The binder, a nanobody, covers a surface of strands, a helix and a proline-rich loop on an antibiotic biosynthesis monooxygenase from a Chloroflexia bacterium. Every structure and binding effect described here is predicted; nothing is measured.

Target sequence: MYVRIVRGQPQPEQAEELARRWKEYAAPRLNSAPGFRHGYLSVERTTNRVAGVTVWDNKPGEAVDQTMREFGQQVQDIIAVPPVIEDYEVLAEA

Starting binder: DVQLVESGGGLVQAGGSLRLSCAASGFTFSNYIMYWGRQAPGKGREWVSGIQGLNGIAAYASSVKGRFTISRDNAKNTLYLQMNNLKPEDTALYYCVKPLPGVLMGDVPPEELGYWGQGTQVTVSS

A model of the two together, with the target as the first chain:
């Protein structure tokens, strides 16, 4: 089981718009992807930083990466810096 | 060892164009954000543009937005910067940068972002 964490910085005042586009575009495609379990897009309000956290049965592959590329194009105009993407193997679950 | 080799710099008249290239080796290129940085004479280092390897999200410094386009070819381990409508203030040594893992642009000074290549000189005459 794997967790993908995407850390990013939207343009000022664009965190809610990013979440709206994530819910409209990314979430349905994630929910249809084999092995997808859960996903959240979260914000830290002091810094306006966002974290997308998704949980998978297996390490995300090309089909998931293609979805991310397509979502990237949909949100290109409201992102301030290139996001960091990290994949972690789950060692323990509560 | 990480190696970053920049090329494509030169002398160009204001309003002109150049395309920079960076050949990368010694790491899995597609897994990393890549940046272009620059250093003008007598100035500190500044970031210019960056691009995410997996999703292709690009970002630009305000001084170059709309004029410069970053791109990458992950199959060739190559980073590009298309520079259009060049201005004398764009004169600088341009560097390819491999960031430290997990570092977002803006969290550290540019010189601490990661590993910087040798640079390629761009000189814009008026």
């Amino acid at each position: 089981m794997y967790v993908r964490i995407v850390r990013g910085q939207p343009q000022p005042e664009q965190a809610e718009e990013l979440a709206r586009r994530w819910k409209e575009y990314a979430a349905p495609r994630l929910n249809s992807a084999p092995g997808f379990r859960h996903g959240y897009l979260s914000v830290e309000r002091t810094t306006n930083r966002v974290a997308g956290v998704t949980v998978w049965d297996n390490k995300p592959g090309e089909a998931v990466d293609q979805t991310m590329r397509e979502f990237g194009q949909q949100v290109q105009d409201i992102i301030a810096v290139p996001p960091v993407i990290e994949d972690y193997e789950v060692l323990a679950e509560a | 060892d990480v190696q970053l080799v920049e090329s494509g710099g030169g002398l160009v008249q204001a309003g002109g164009s150049l395309r920079l290239s960076c050949a990368a080796s010694g790491f899995t290129f597609s897994n990393y954000i890549m940046y272009w940085g620059r250093q003008a004479p007598g100035k500190g280092r500044e970031w210019v543009s960056g691009i995410q390897g997996l999703n292709g999200i690009a970002a630009y410094a305000s001084s170059v937005k709309g004029r410069f386009t970053i791109s990458r070819d992950n199959a060739k381990n190559t980073l590009y910067l298309q520079m259009n409508n060049l201005k004398p203030e764009d004169t600088a040594l341009y560097y390819c940068v491999k960031p430290l893992p997990g570092v977002l642009m803006g969290d550290v000074p540019p010189e601490e972002l990661g590993y910087w290549g040798q640079g390629t000189q761009v000189t814009v005459s008026s």

Numbering runs sequentially along each chain, with no antibody scheme. Every swap is made in the binder, and each variant is built on and compared with the best design so far, initially the starting one.

## Variant 1

Binder Ile33 rests on target Pro82, Pro83 and Val84, and binder Asn55 on target Met68. What does p.Ile33Trp + p.Asn55Gln do?

Result: Computed binding goes down sharply, and no reliable pose emerges. Tryptophan may be too bulky against the prolines, but neither swap is tested alone.

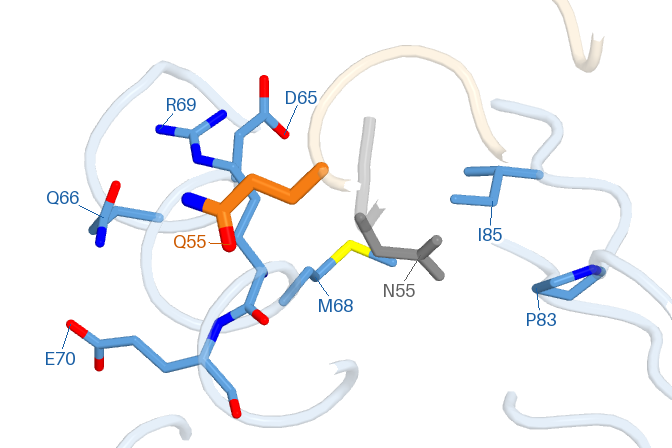
p.Asn55Gln overlaid on the earlier pose near target Asp65, Met68 and Arg69, with the old side chain gray, the new orange and target residues blue. Dashes in these pictures mark polar contacts in a single prediction; the discussion ignores those that don't recur across predictions.

## Variant 2

Binder Ile57 touches target Gly72, Ile79 and Pro83. In CDR3, Leu104 lies against target Arg7, Arg49, Val81, Pro83 and Val84, while Asp107 forms a salt bridge with that Arg49. How does p.Ile57Lys + p.Leu104Tyr + p.Asp107Trp fare?

Result: It is predicted to bind far worse, with no dependable placement. Putting a charge on a nonpolar patch, enlarging the leucine and removing the salt bridge could each contribute.

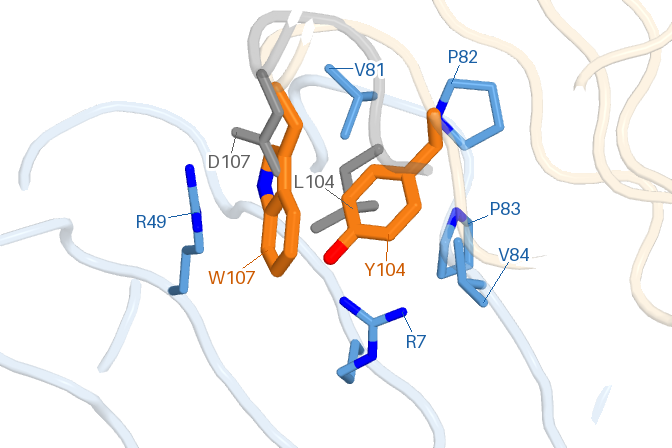
p.Leu104Tyr + p.Asp107Trp overlaid on the earlier pose near target Arg7, Arg49 and Val84.

## Variant 3

Binder Gly102 makes a backbone hydrogen bond to target Arg7, while binder Ile33 and Leu104 share target Pro83 and Val84. What follows from p.Ile33Gln + p.Gly102Leu + p.Leu104Ser?

Result: The variant comes out far behind in the prediction, its pose uncertain. Polar replacements probably give up hydrophobic packing, and losing glycine may strain the loop.

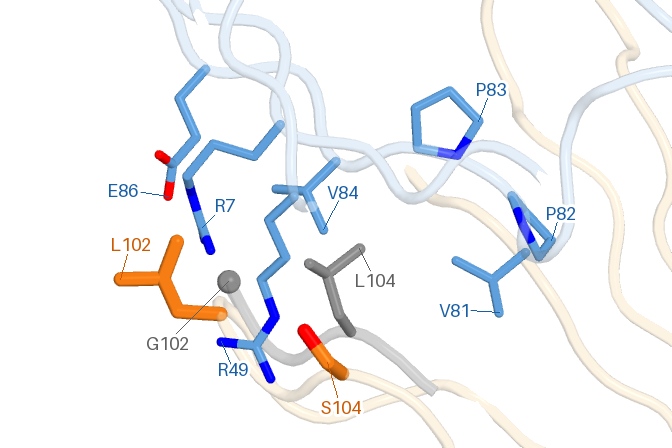
p.Gly102Leu + p.Leu104Ser overlaid on the earlier pose near target Arg7, Arg49 and Val84.

## Variant 4

In CDR2, Gly50 grazes target Pro82 and Gly56 grazes target Gln76. What happens with p.Gly50Leu + p.Gly56Gln?

Result: The pair is predicted to impair binding severely, and the model cannot place the binder with confidence. Either glycine may occupy a spot with no room for a side chain.

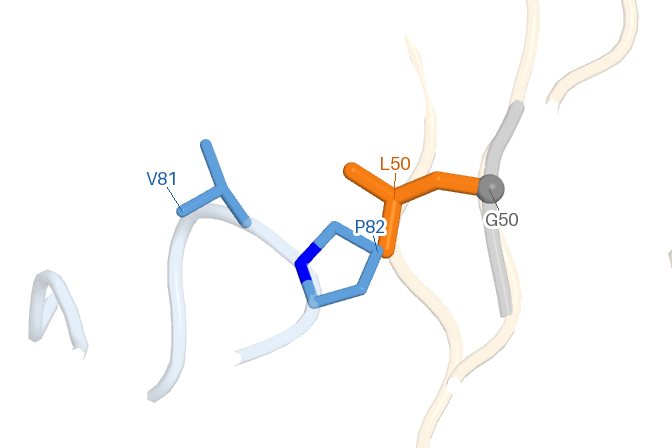
p.Gly50Leu overlaid on the earlier pose beside target Val81 and Pro82.

## Variant 5

Binder Asn55 touches only target Met68. What is the effect of p.Asn55Trp?

Result: Computed binding goes up greatly, making this the best design so far. Trp55 spans target Val6, Asp65, Met68, Arg69 and Ile85 and hydrogen-bonds to Asp65. Its broad ring likely fills space between helix and strands that asparagine leaves empty.

Elsewhere, the backbones of binder Leu54 and Met105 gain hydrogen bonds to target Arg69 and Arg49, respectively. Binder Tyr35 leaves target Pro82, and binder Gln52 loses its hydrogen bond to the backbone of target Pro83.

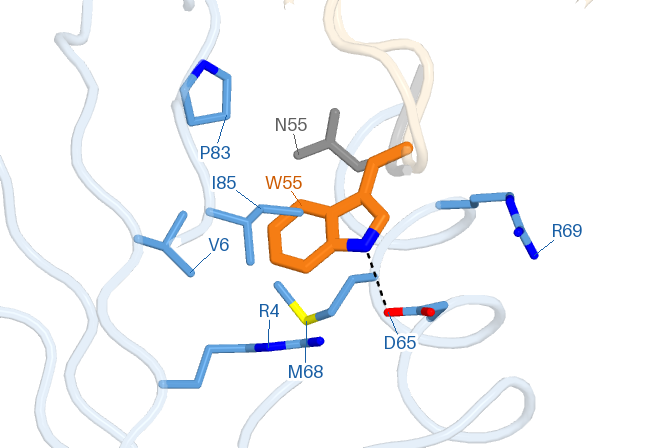
p.Asn55Trp with target Val6, Asp65, Met68, Arg69 and Ile85.

## Variant 6

Binder Gly50 just brushes target Pro82. How does p.Gly50Tyr compare?

Result: Predicted binding falls steeply, and no trustworthy pose remains. This swap alone is responsible, suggesting that a lightly contacting glycine can still sit in tight quarters.

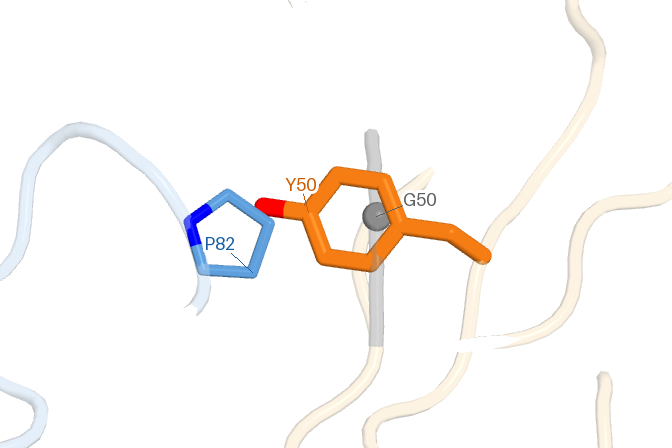
p.Gly50Tyr beside target Pro82.

## Variant 7

Binder Tyr32 has no consistent target contact, Gln52 rests on target Pro83 and Ile85, and binder Gly106 skims target Arg49. What does p.Tyr32Ala + p.Gln52Glu + p.Gly106Pro bring?

Result: It comes out ahead in the prediction, and all three swaps carry forward. Ala32 still makes no steady contact, Glu52 adds target Pro82, and Pro106 meets target Gln9 and Val81. Binder Tyr35 regains target Pro82, though some other packing slips away. Proline may stiffen CDR3 while adding nonpolar surface, but the credit cannot be divided.

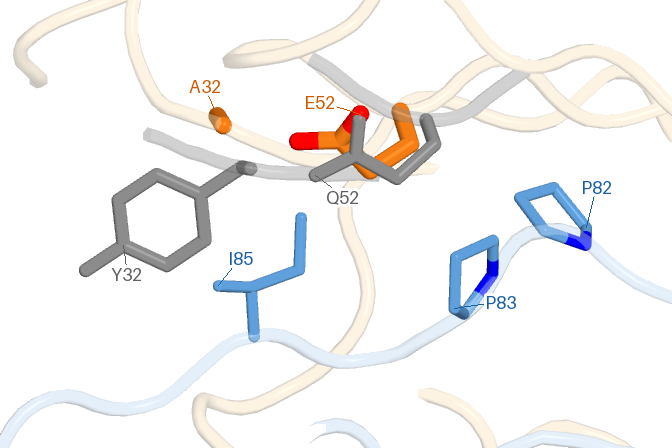
p.Gln52Glu + p.Tyr32Ala with target Pro82, Pro83 and Ile85.

## Variant 8

Binder Ile33 now rests on target Val84, and binder Gly50 remains at the edge of target Pro82. What comes of p.Ile33Val + p.Gly50Asp?

Result: The variant is predicted to bind much worse and has no settled pose. Crowding at position 50 would fit the earlier variants, and burying a charge could add to the cost. Valine's share is unknown.

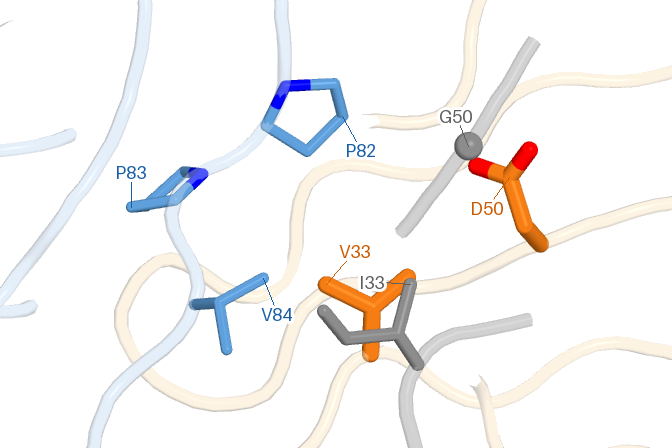
p.Ile33Val + p.Gly50Asp near target Pro82, Pro83 and Val84.

## Variant 9

Binder Trp55 covers target Arg4, Val6, Asp65, Met68, Arg69 and Ile85, with a hydrogen bond to Asp65. What does p.Trp55Ile change?

Result: Computed binding goes down a long way. Ile55 keeps target Met68, Arg69 and Ile85 but loses the rest, and binder Leu54 slips off Ile85. Hydrophobicity alone seems insufficient: the ring's reach and its hydrogen-bond donor probably matter.

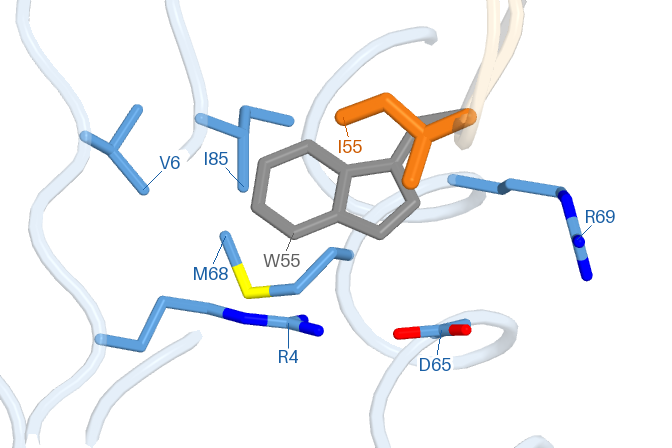
p.Trp55Ile with target Arg4, Val6, Asp65, Met68, Arg69 and Ile85.

## Variant 10

Binder Leu54 lies on target Asp65 and Ile85, its backbone bonded to target Arg69. Binder Ala58 grazes target Gln76 and Ile79, and binder Asp107 pairs with target Arg49. Where does p.Leu54Val + p.Ala58Asn + p.Asp107Tyr land?

Result: It lands far behind in the prediction. Val54 retains leucine's contacts, Asn58 hydrogen-bonds to target Gln76, and Tyr107 hydrogen-bonds to target Gln9 while resting on Arg49. The lost salt bridge may outweigh these new bonds, though it is not isolated.

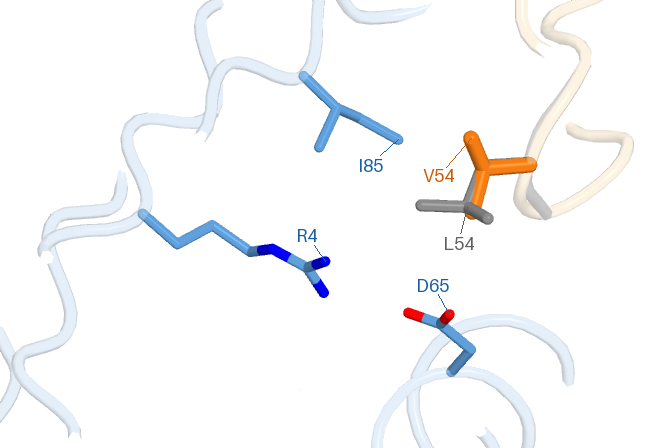
p.Leu54Val with target Arg4, Asp65 and Ile85.

## Variant 11

Binder Ala59 touches target Val81, and binder Leu104 touches target Arg7, Gly8, Arg49, Val81 and Val84. How does p.Ala59Asn + p.Leu104Ile perform?

Result: The swaps are predicted to impair binding heavily. Asn59 hydrogen-bonds to the backbone of target Ile79 and Ala80, but Ile104 loses target Arg7 and binder Tyr35 loses target Pro82. Isoleucine's different branching may fit poorly, or asparagine may displace the loop.

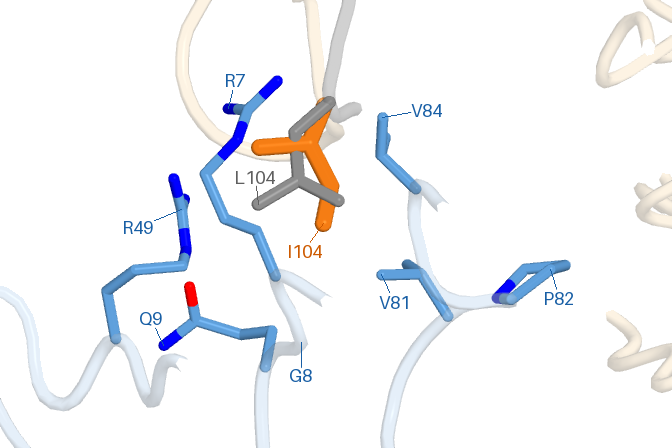
p.Leu104Ile with target Arg7, Gly8, Arg49, Val81 and Val84.

## Variant 12

Binder Ala58 lightly meets target Gln76 and Ile79, while binder Ala59 sits on target Val81. What about p.Ala58Ser + p.Ala59Lys?

Result: Computed binding drops markedly. Ser58 stays peripheral, while Lys59 stretches along target Ile79 to Pro82 and hydrogen-bonds to Gln76 and the loop backbone. Binder Ile33 and Tyr35 lose target Val84 and Pro82, respectively, so the long lysine may make its contacts at the expense of nearby packing.

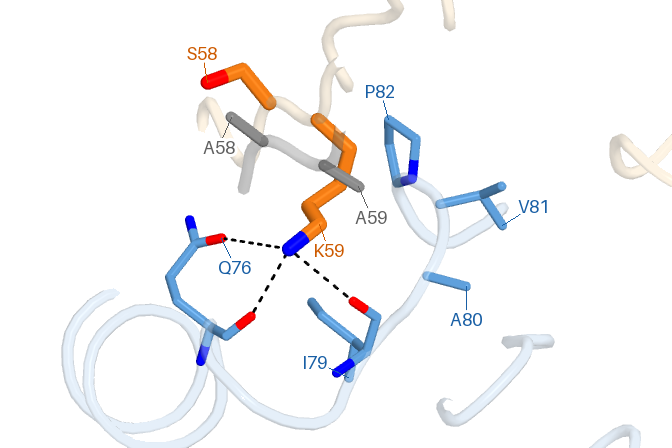
p.Ala59Lys + p.Ala58Ser with target Gln76 and Ile79 to Pro82.

## Variant 13

Binder Leu54 contacts target Asp65, Arg69 and Ile85. Binder Leu104 packs around target Arg7 and Val84, and binder Asp107 bridges to target Arg49. What does p.Leu54Glu + p.Leu104Val + p.Asp107Leu do?

Result: It is predicted to bind far worse. Glu54 brings a negative charge close to target Asp65, Val104 only grazes target Val84, and Leu107 touches target Arg49 without a salt bridge. Binder Trp55 and Gly102 also lose their hydrogen bonds. Repulsion and lost contacts plausibly combine.

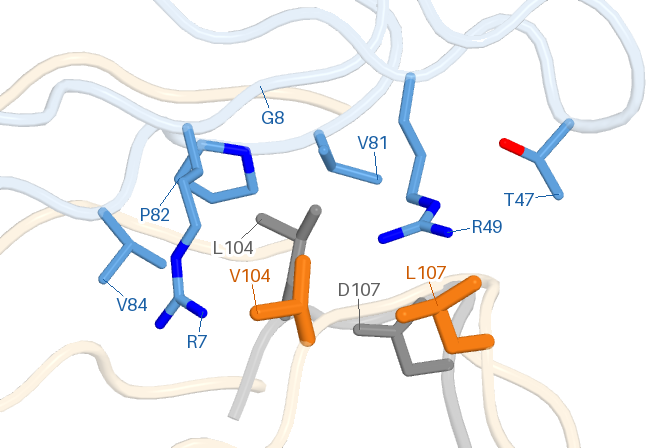
p.Leu104Val + p.Asp107Leu with target Arg7, Arg49, Val81 and Val84.

## Variant 14

Binder Pro99 makes no lasting target contact, and binder Met105 leans on target Val81. How does p.Pro99Gly + p.Met105Pro fare?

Result: The pair is predicted to improve binding and becomes the best design so far. Gly99 likewise has no steady contact, and Pro105 still touches target Val81, so contacts do not explain the gain. A more suitable CDR3 shape is one possibility.

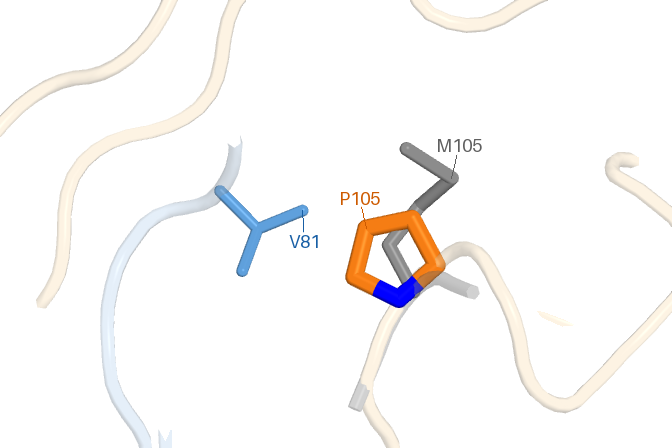
p.Met105Pro beside target Val81.

## Variant 15

Binder Leu54 rests on target Asp65 and Ile85, with its backbone bond to target Arg69. What is the effect of p.Leu54Phe?

Result: Computed binding is about level, and leucine stays. Phe54 keeps target Ile85 and reaches Arg4, but gives up Asp65 and the Arg69 bond. Binder Leu104 also loses target Arg49. The gains and losses may roughly cancel.

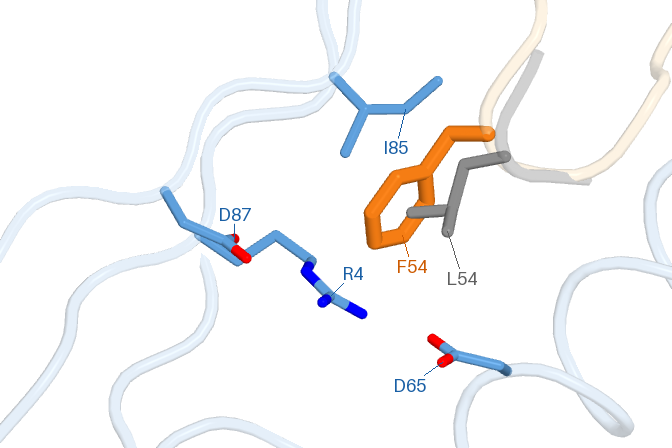
p.Leu54Phe with target Arg4, Asp65, Ile85 and Asp87.

## Variant 16

Binder Gly50 borders target Pro82, binder Leu54 contacts target Asp65, Arg69 and Ile85, and binder Ile57 covers target Gly72 and Pro83. What follows from p.Gly50Phe + p.Leu54Ala + p.Ile57Ser?

Result: The variant comes out well behind in the prediction, without a credible pose. A ring at position 50 could suffice, as tyrosine does alone, and the smaller residues probably surrender packing too.

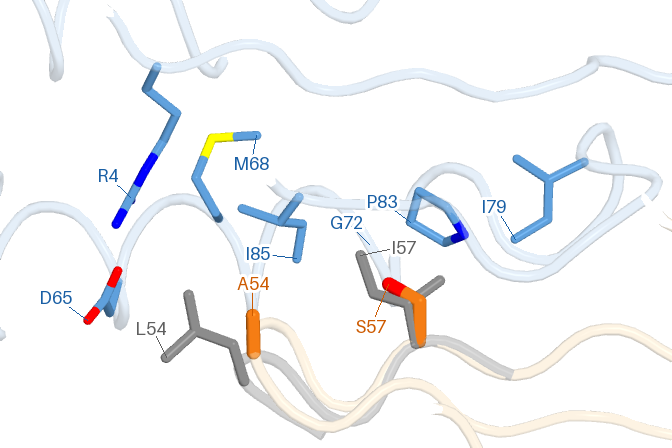
p.Leu54Ala + p.Ile57Ser overlaid on the earlier pose near target Asp65, Gly72, Pro83 and Ile85.

## Variant 17

Binder Tyr35 lies against target Pro82. What happens with p.Tyr35Phe?

Result: Predicted binding is essentially unchanged, and tyrosine is kept. Phe35 makes the same contact, suggesting that the hydroxyl adds little.

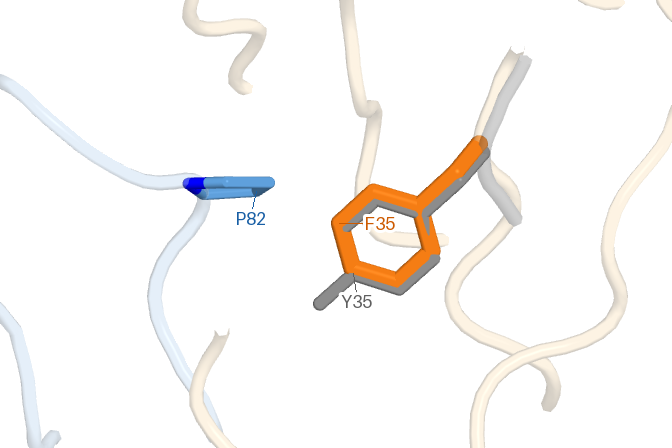
p.Tyr35Phe beside target Pro82.

## Variant 18

Binder Leu54 contacts target Asp65, Arg69 and Ile85, binder Ala59 touches target Val81 and Pro82, and binder Leu104 meets target Arg7, Arg49 and Val84. How does p.Leu54Asn + p.Ala59Lys + p.Leu104Tyr compare?

Result: Computed binding goes down sharply, and the binder's placement becomes unreliable. Lys59 and Tyr104 each appear in earlier variants with large predicted losses, always alongside other swaps, so crowding is plausible but unproven.

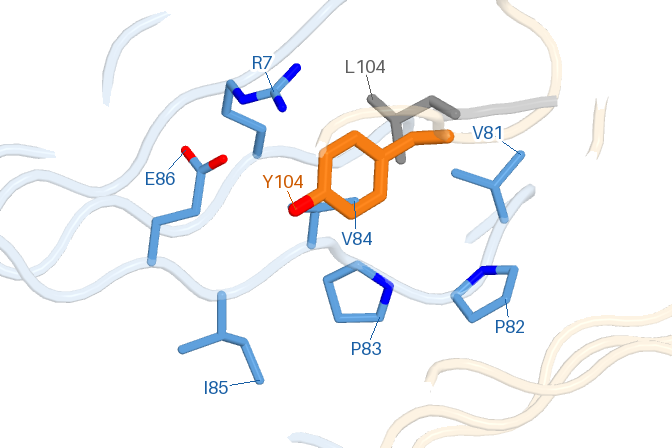
p.Leu104Tyr overlaid on the earlier pose near target Arg7, Val81 and Val84.

## What the predictions favor

The overall best is variant 14, which carries p.Tyr32Ala + p.Gln52Glu + p.Asn55Trp + p.Pro99Gly + p.Met105Pro + p.Gly106Pro. It is predicted to bind far better than the starting design, with a confidently modelled interface.

Final binder: DVQLVESGGGLVQAGGSLRLSCAASGFTFSNAIMYWGRQAPGKGREWVSGIEGLWGIAAYASSVKGRFTISRDNAKNTLYLQMNNLKPEDTALYYCVKGLPGVLPPDVPPEELGYWGQGTQVTVSS

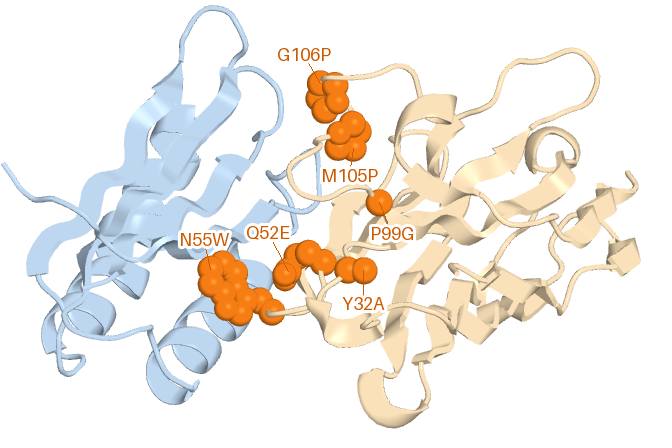
The whole final complex, with the target pale blue, the binder pale orange and side chains that differ from the start as orange spheres.

The predictions most clearly favor tryptophan at binder position 55, reaching between the target's helix and strands and hydrogen-bonding to target Asp65. Beside it, position 54 accepts leucine or phenylalanine against target Ile85.

The target's stretch from Val81 to Pro83 is met by mostly nonpolar binder residues: an aromatic ring at 35, Ile57, a small Ala59, and prolines at 105 and 106, along with Glu52. On the CDR3 side, the predictions favor keeping Gly102 with its backbone bond to target Arg7, Leu104 against target Arg7 and Val84, and an acidic 107 opposite target Arg49. Support for these, apart from position 35, comes from combined swaps and is less certain.

In the binder, the predictions argue against replacing Gly50 or shrinking Trp55. More tentatively, they disfavor a negative charge at 54 near target Asp65, larger polar residues at 59, and trading packing or the salt bridge for extra hydrogen bonds.